# Substitutions at a minibinder interface with TPL01_18150

An arginine on a helix of the target, the Sulfuriferula UPF0235 protein TPL01_18150, meets the starting minibinder in several ways: a salt bridge, a hydrogen bond and side-chain packing. All structures and binding outcomes here are computational predictions, not measurements.

Target sequence: MALTWFKTSGDSVQLFLHIQPGAKTTEIAGVHGDALKIRIAAAATEGKANAVLRTFIARTLGVSVRCVQIRSGEKGRRKILEIASLDDAAIQKLEQMGSGHGESA

Starting binder sequence: SEEDLSELKQIFIEIFEGVETREEMAEKAEKLGKILAKYSEKVRKFFKFAMDIFLALLSGDPPKKLTEADVAAIFEIAIEELEKEEQ

In silico complex, binder last:
Amino acid sequence: MALTWFKTSGDSVQLFLHIQPGAKTTEIAGVHGDALKIRIAAAATEGKANAVLRTFIARTLGVSVRCVQIRSGEKGRRKILEIASLDDAAIQKLEQMGSGHGESA
Amino acid sequence: SEEDLSELKQIFIEIFEGVETREEMAEKAEKLGKILAKYSEKVRKFFKFAMDIFLALLSGDPPKKLTEADVAAIFEIAIEELEKEEQ
Repeated sequence: MALTWFKTSGDSVQLFLHIQPGAKTTEIAGVHGDALKIRIAAAATEGKANAVLRTFIARTLGVSVRCVQIRSGEKGRRKILEIASLDDAAIQKLEQMGSGHGESA
Repeated sequence: SEEDLSELKQIFIEIFEGVETREEMAEKAEKLGKILAKYSEKVRKFFKFAMDIFLALLSGDPPKKLTEADVAAIFEIAIEELEKEEQ
């Protein structure tokens, strides 16, 4: 099976992310290896980048931020997020997140 | 109290829902900041943290205005981070 930046686990999905804090804009930068690269327009201090990341993912997927939890890498740039109770529509949005920016550096 | 937090959350939603630009955000933040100046340092720290998140989201791609869900999410995240500081 080819590597993907997300995988399902029961009723939840785990996202494998690479975070670039301190950017000018919060945006998806594309799939990079086994992770989705996301630029975050916030400093990597005191949970600000994590807060922006959770909110951005929830907004993009149309789910509650309470459904978006950081399971690994809270202080690092490589993070695993777990998103609970995704439906098919949210999974489609998730797949779209990886397709539009795959060539970004 | 929980009732005070619920009321504050609703005020946040009413003030910031529909904000589209950083300038509009700054104007509303200034007005709310004057109201919150009477409250504790904990409340002021919460407000500053939440405003930083709002600004970061307004710089996103694609840009779009803040929804009720966006404001509610930011409020809840800011509460979570404030609670971590108390430990």

The 87-residue binder lays helices 3 and 4 and their connecting loop across target A51, V52, T55 and F56. That arginine, R59, borders the patch together with target K48 and R54. Each candidate is made from and compared with the baseline, the best design so far, and its substitutions are carried forward only where stated.

## The connecting loop and flanking helices

The first candidate, G60R/E80A, changes a glycine that grazes target T26 and a glutamate paired with target R54. It is predicted to destabilize the complex. No reliable pose emerges, but lost loop flexibility or the missing salt bridge could be responsible.

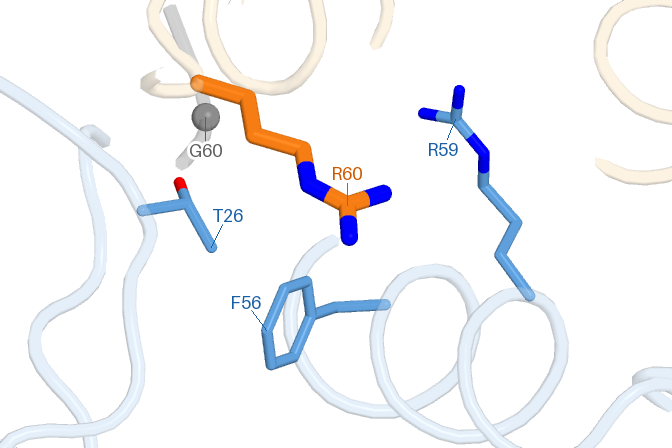
G60R is shown with target T26, F56 and R59, with the old residue in gray, the new in orange and the target in blue. Throughout, dashed lines are the polar contacts of just the one model drawn; some don't hold up in repeat predictions, and the text doesn't count them.

D52W/A56W/D61R/I74E alters the salt bridge to target K48, the alanine against target A41 and V52, a backbone partner of target T26 and a light contact with target T55. Destabilization is predicted. The geometry is uncertain, though the tryptophans may crowd the interface.

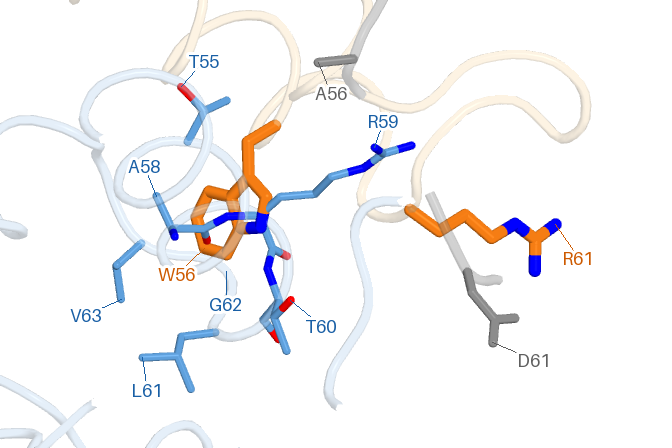
A56W and D61R are overlaid on the earlier pose, with target T55, A58 and R59.

In F49L/E81L, the original phenylalanine lies against target G47, K48 and A51, while the glutamate skims G47. Predicted stability is essentially unchanged, and the baseline stays. Binder L49 retains only K48 while L81 covers G47 and A51, so one substitution may offset the other.

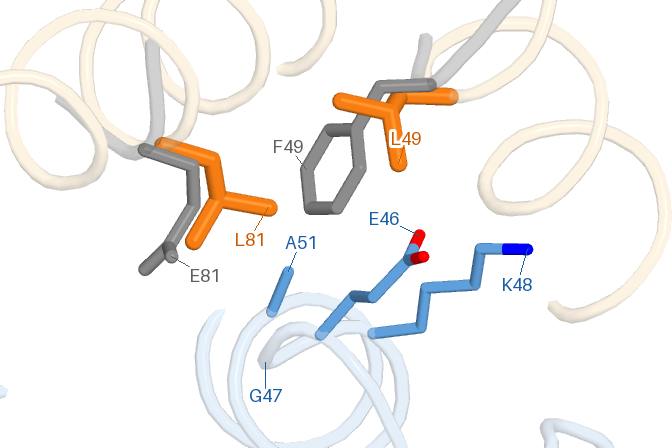
F49L and E81L appear with target G47, K48 and A51.

K65P/D70E replaces a lysine that brushes target R59 and an aspartate salt-bridged to it. The pair is predicted to stabilize the complex and enters the baseline. Binder E70 keeps the bridge, and P65 remains peripheral. These similar contacts do not explain the gain, although longer reach, a stiffer loop or less positive charge near the arginine could contribute.

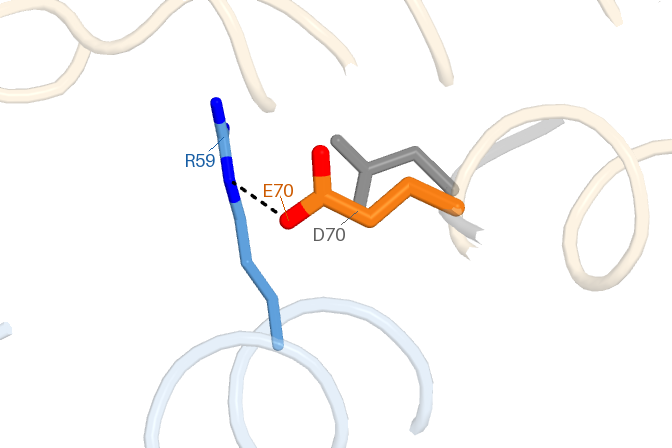
D70E is shown beside target R59.

## The central patch and its charged rim

D52Q/L57M changes the acidic partner of target K48 and a leucine contacting target T55, F56 and R59. The complex is predicted to be destabilized, with no dependable pose. Glutamine cannot form the salt bridge, and methionine may fit the patch less well.

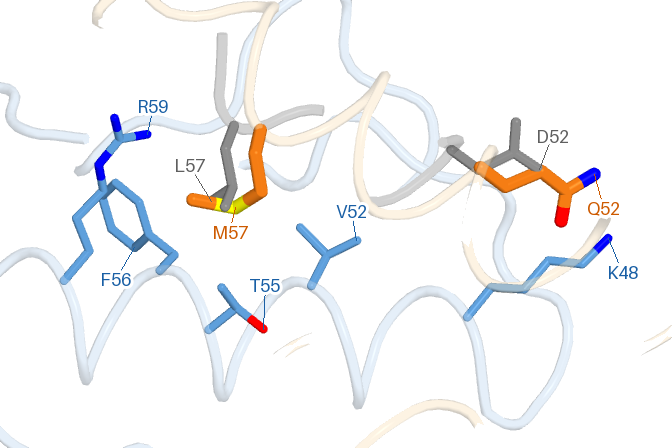
L57M and D52Q appear with target K48, T55 and F56.

E70N/E81G removes two acids, one paired with target R59 and one just reaching target G47. Strong destabilization is predicted. The new contacts are unresolved, but asparagine lacks the charge for a salt bridge, and glycine may loosen helix 4.

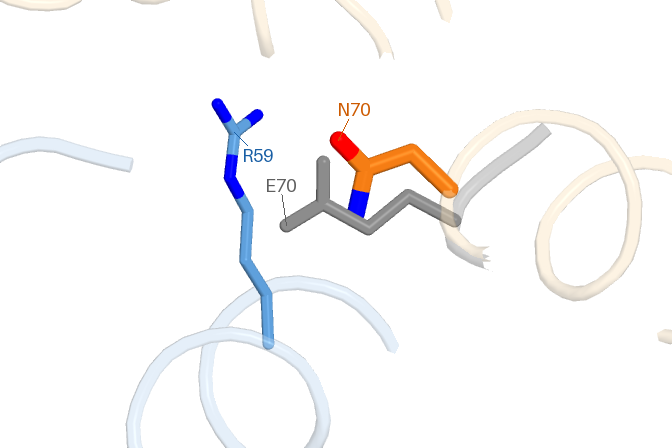
E70N is shown beside target R59.

S59P/G60P/I74Y/E85A affects two loop residues near target T26, an isoleucine now resting on target T55 and a glutamate without a steady partner. This set is predicted to destabilize the complex. Its placement is unclear; consecutive prolines may distort the loop, or tyrosine may fit poorly.

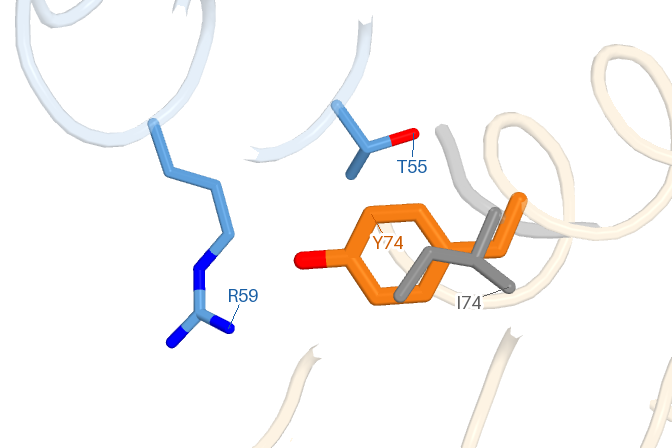
I74Y appears with target T55 and R59.

F49W/S59Y/K64L/E85M changes the ring over target G47, K48 and A51, the serine near target T26, a lysine whose backbone bonds to target R59, and the unpaired glutamate. The prediction is a large loss of stability. Crowding by the bigger aromatics is plausible, though no trustworthy structure supports it.

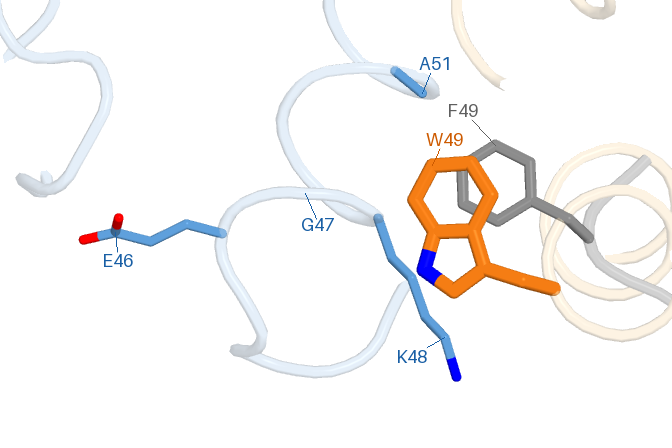
F49W appears with target G47, K48 and A51.

I53V/A56G trims an isoleucine touching target A51, V52 and T55 and the alanine against target A41 and V52. Together they are predicted to destabilize the complex. Binder V53 loses target T55, G56 keeps only its backbone bond to target T26, and binder K64 loses its bond to target R59. The smaller residues probably leave the center underfilled.

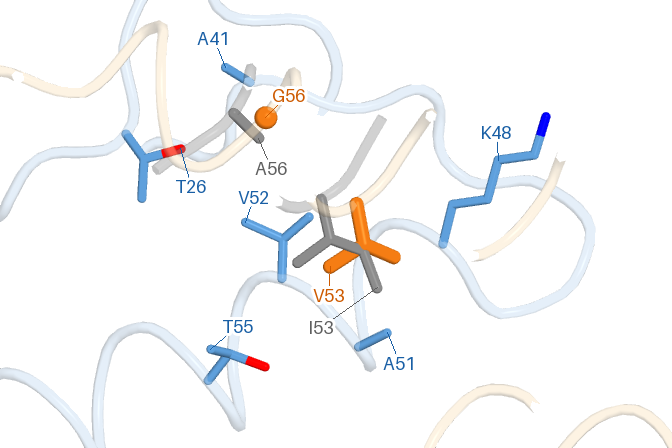
I53V and A56G are shown with target A41, A51, V52 and T55.

I53Y/G60S/I74L/E85R enlarges that same central isoleucine and changes the glycine near target T26, the isoleucine on target T55 and the unpaired glutamate. Predicted stability falls sharply, and the pose is undetermined. Tyrosine may be too large for the center, although its effect is not isolated.

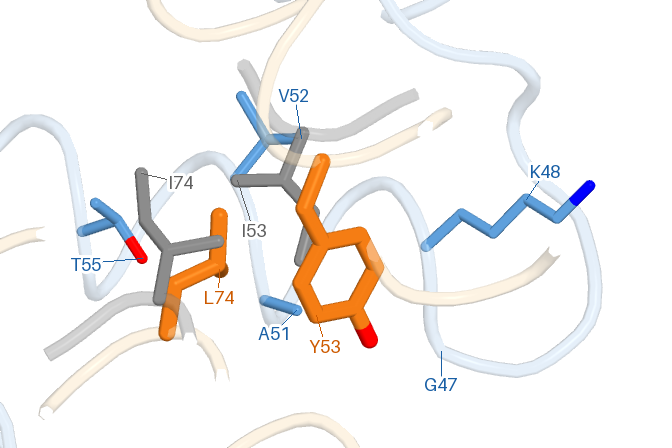
I53Y and I74L appear with target A51, V52 and T55.

With D52S/A56I, the partner of target K48 and the alanine facing target A41 and V52 change together. They are predicted to destabilize the complex severely. No clear arrangement emerges, but serine gives up the charge pair, and isoleucine may overfill a space suited to a methyl group.

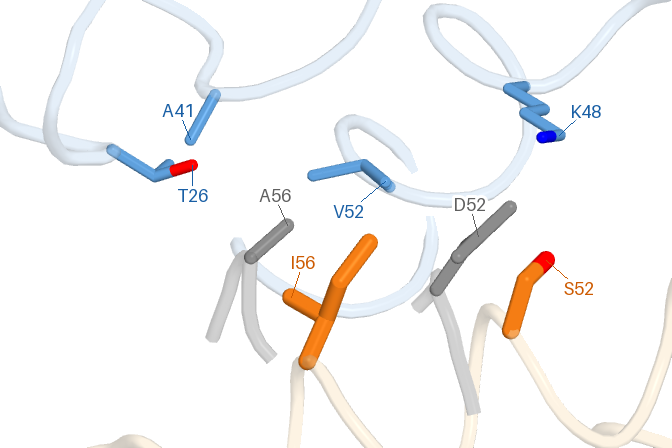
A56I and D52S appear with target A41, K48 and V52.

L57D/K64V/E80T/E85A replaces the leucine on target T55 and F56, partners of target R59 and R54, and the unpaired glutamate. Marked destabilization is predicted, without a settled pose. Burying an aspartate and losing the salt bridge to R54 are both possible costs.

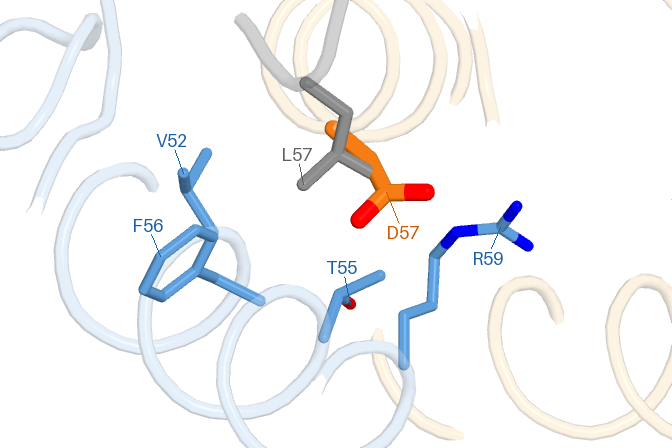
L57D is shown with target V52, T55, F56 and R59.

F49M/D52Y exchanges two residues that lie against target K48, one also salt-bridged to it. The modelled complex is greatly destabilized. Its contacts cannot be assigned, but the lysine presumably loses both its acidic partner and some packing.

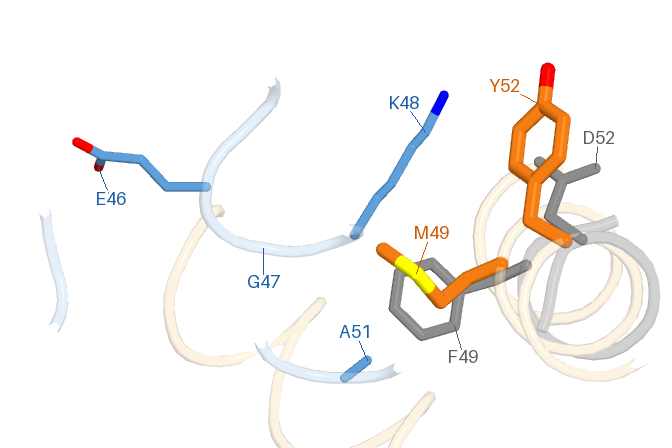
D52Y and F49M appear with target G47, K48 and A51.

## Helix 4 and neighboring contacts

K64P/L66F/A73E/A78W changes the lysine bonded to target R59, a leucine grazing that arginine, an alanine on target V65 and an alanine with no consistent contact. This candidate is predicted to stabilize the complex substantially and becomes the baseline.

Binder P64 preserves the backbone bond to target R59 while removing a nearby positive charge, and F66 lies against the same arginine. Binder E73 hydrogen-bonds to target S64 and contacts target R66. Binder W78 covers target A51 and T55, hydrogen-bonding to the threonine, as binder I77 and I74 withdraw from those respective residues. Fuller packing and reduced repulsion probably help, but no single substitution can be credited.

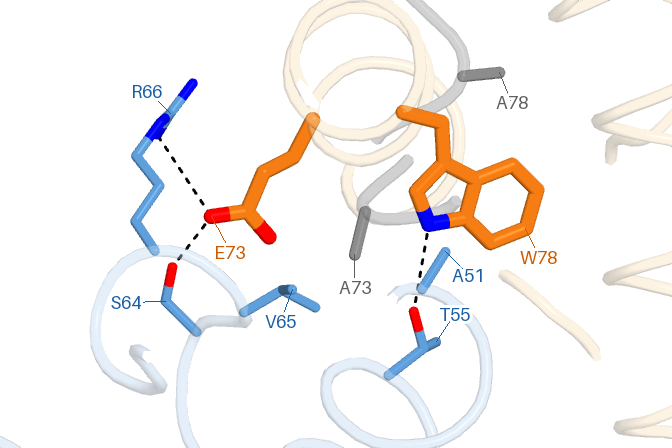
A73E and A78W are shown with target A51, T55, S64 and R66.

D52Y/F66L alters the salt bridge to target K48 and the new ring against target R59. A steep drop in stability is predicted. The pose is unreliable, so lost charge pairing and reduced cover of the arginine remain inferences.

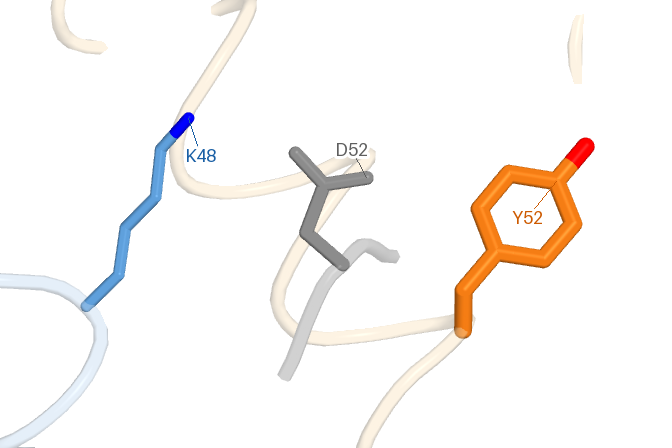
D52Y is shown beside target K48.

L57V/S59N/I74V/E85Y shortens the leucine on target T55 and F56 and the isoleucine skimming T55. It also replaces a serine now hydrogen-bonded to the target T26 backbone and a glutamate now bonded to target T45. The combination is predicted to destabilize the complex strongly. Its geometry is unresolved, but both packing and hydrogen bonding may suffer.

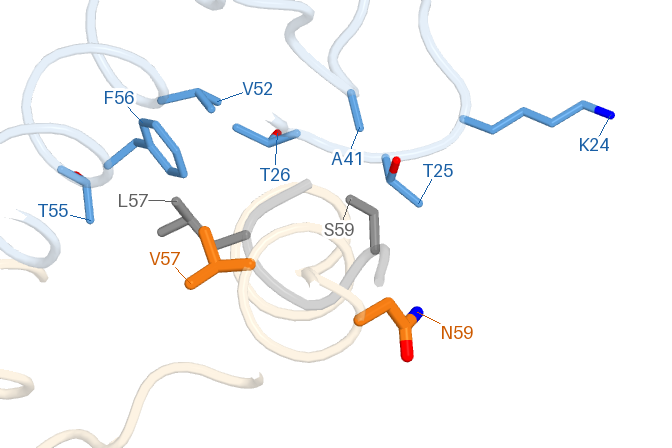
L57V and S59N appear with target T26, T55 and F56.

E30A/I74Y changes a helix 2 glutamate with no steady target contact and the isoleucine at the edge of target T55. Pronounced destabilization is predicted, even though binder Y74 reaches target T55, R59 and V65, and binder F49 and E73 gain packing. The contacts do not explain this result; tyrosine may strain the fit, or E30A may affect the binder's own fold.

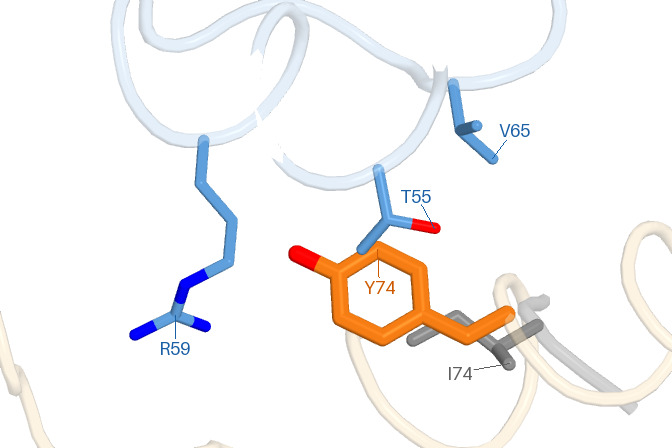
I74Y is shown with target T55, R59 and V65.

F66M/E73F/I74V/E76F replaces the ring on target R59, the partner of target S64, the isoleucine near target T55 and a glutamate salt-bridged to target R66. These substitutions are predicted to destabilize the complex greatly. No firm pose is available, but phenylalanines probably suit this polar edge less well than glutamates.

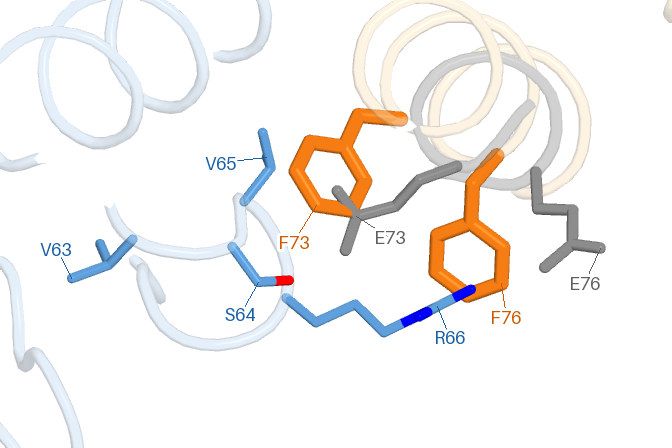
E73F and E76F are overlaid on the earlier pose, with target S64, V65 and R66.

## The interface as a whole

The best design carries K64P/K65P/L66F/D70E/A73E/A78W and is predicted to form a far more stable complex than the starting binder.

Final binder sequence: SEEDLSELKQIFIEIFEGVETREEMAEKAEKLGKILAKYSEKVRKFFKFAMDIFLALLSGDPPPPFTEAEVAEIFEIWIEELEKEEQ

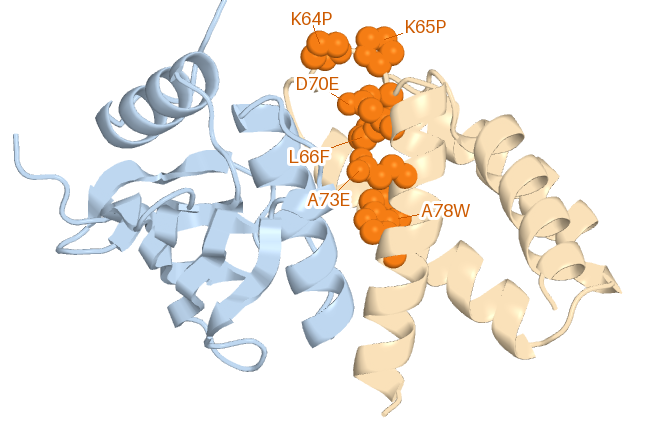
The final complex shows the target in pale blue, the binder in pale orange and the substituted side chains as orange spheres.

The predictions favor a closely fitted nonpolar center: binder I53 on target A51 and V52, a small A56 against target A41 and V52, and L57 on target T55 and F56. Aromatics surround it, with binder W78 on target A51 and T55, F66 on target R59, and F49 on target G47 and K48. In the binder loop, prolines at 64 and 65 are accommodated, and S59 bonds to target T26.

At the rim, the favored design offers acids to the target's basic residues, pairing binder D52 with K48, E70 with R59, E76 with R66 and E81 with R54. Binder E73 and E85 add hydrogen bonds to target S64 and T45.

The predictions disfavor removing the acids at binder 52, 70, 73 or 76, resizing 53 or 56, replacing L57, and placing tyrosine at 74. Because every candidate combines substitutions, these preferences are inferred from groups of changes.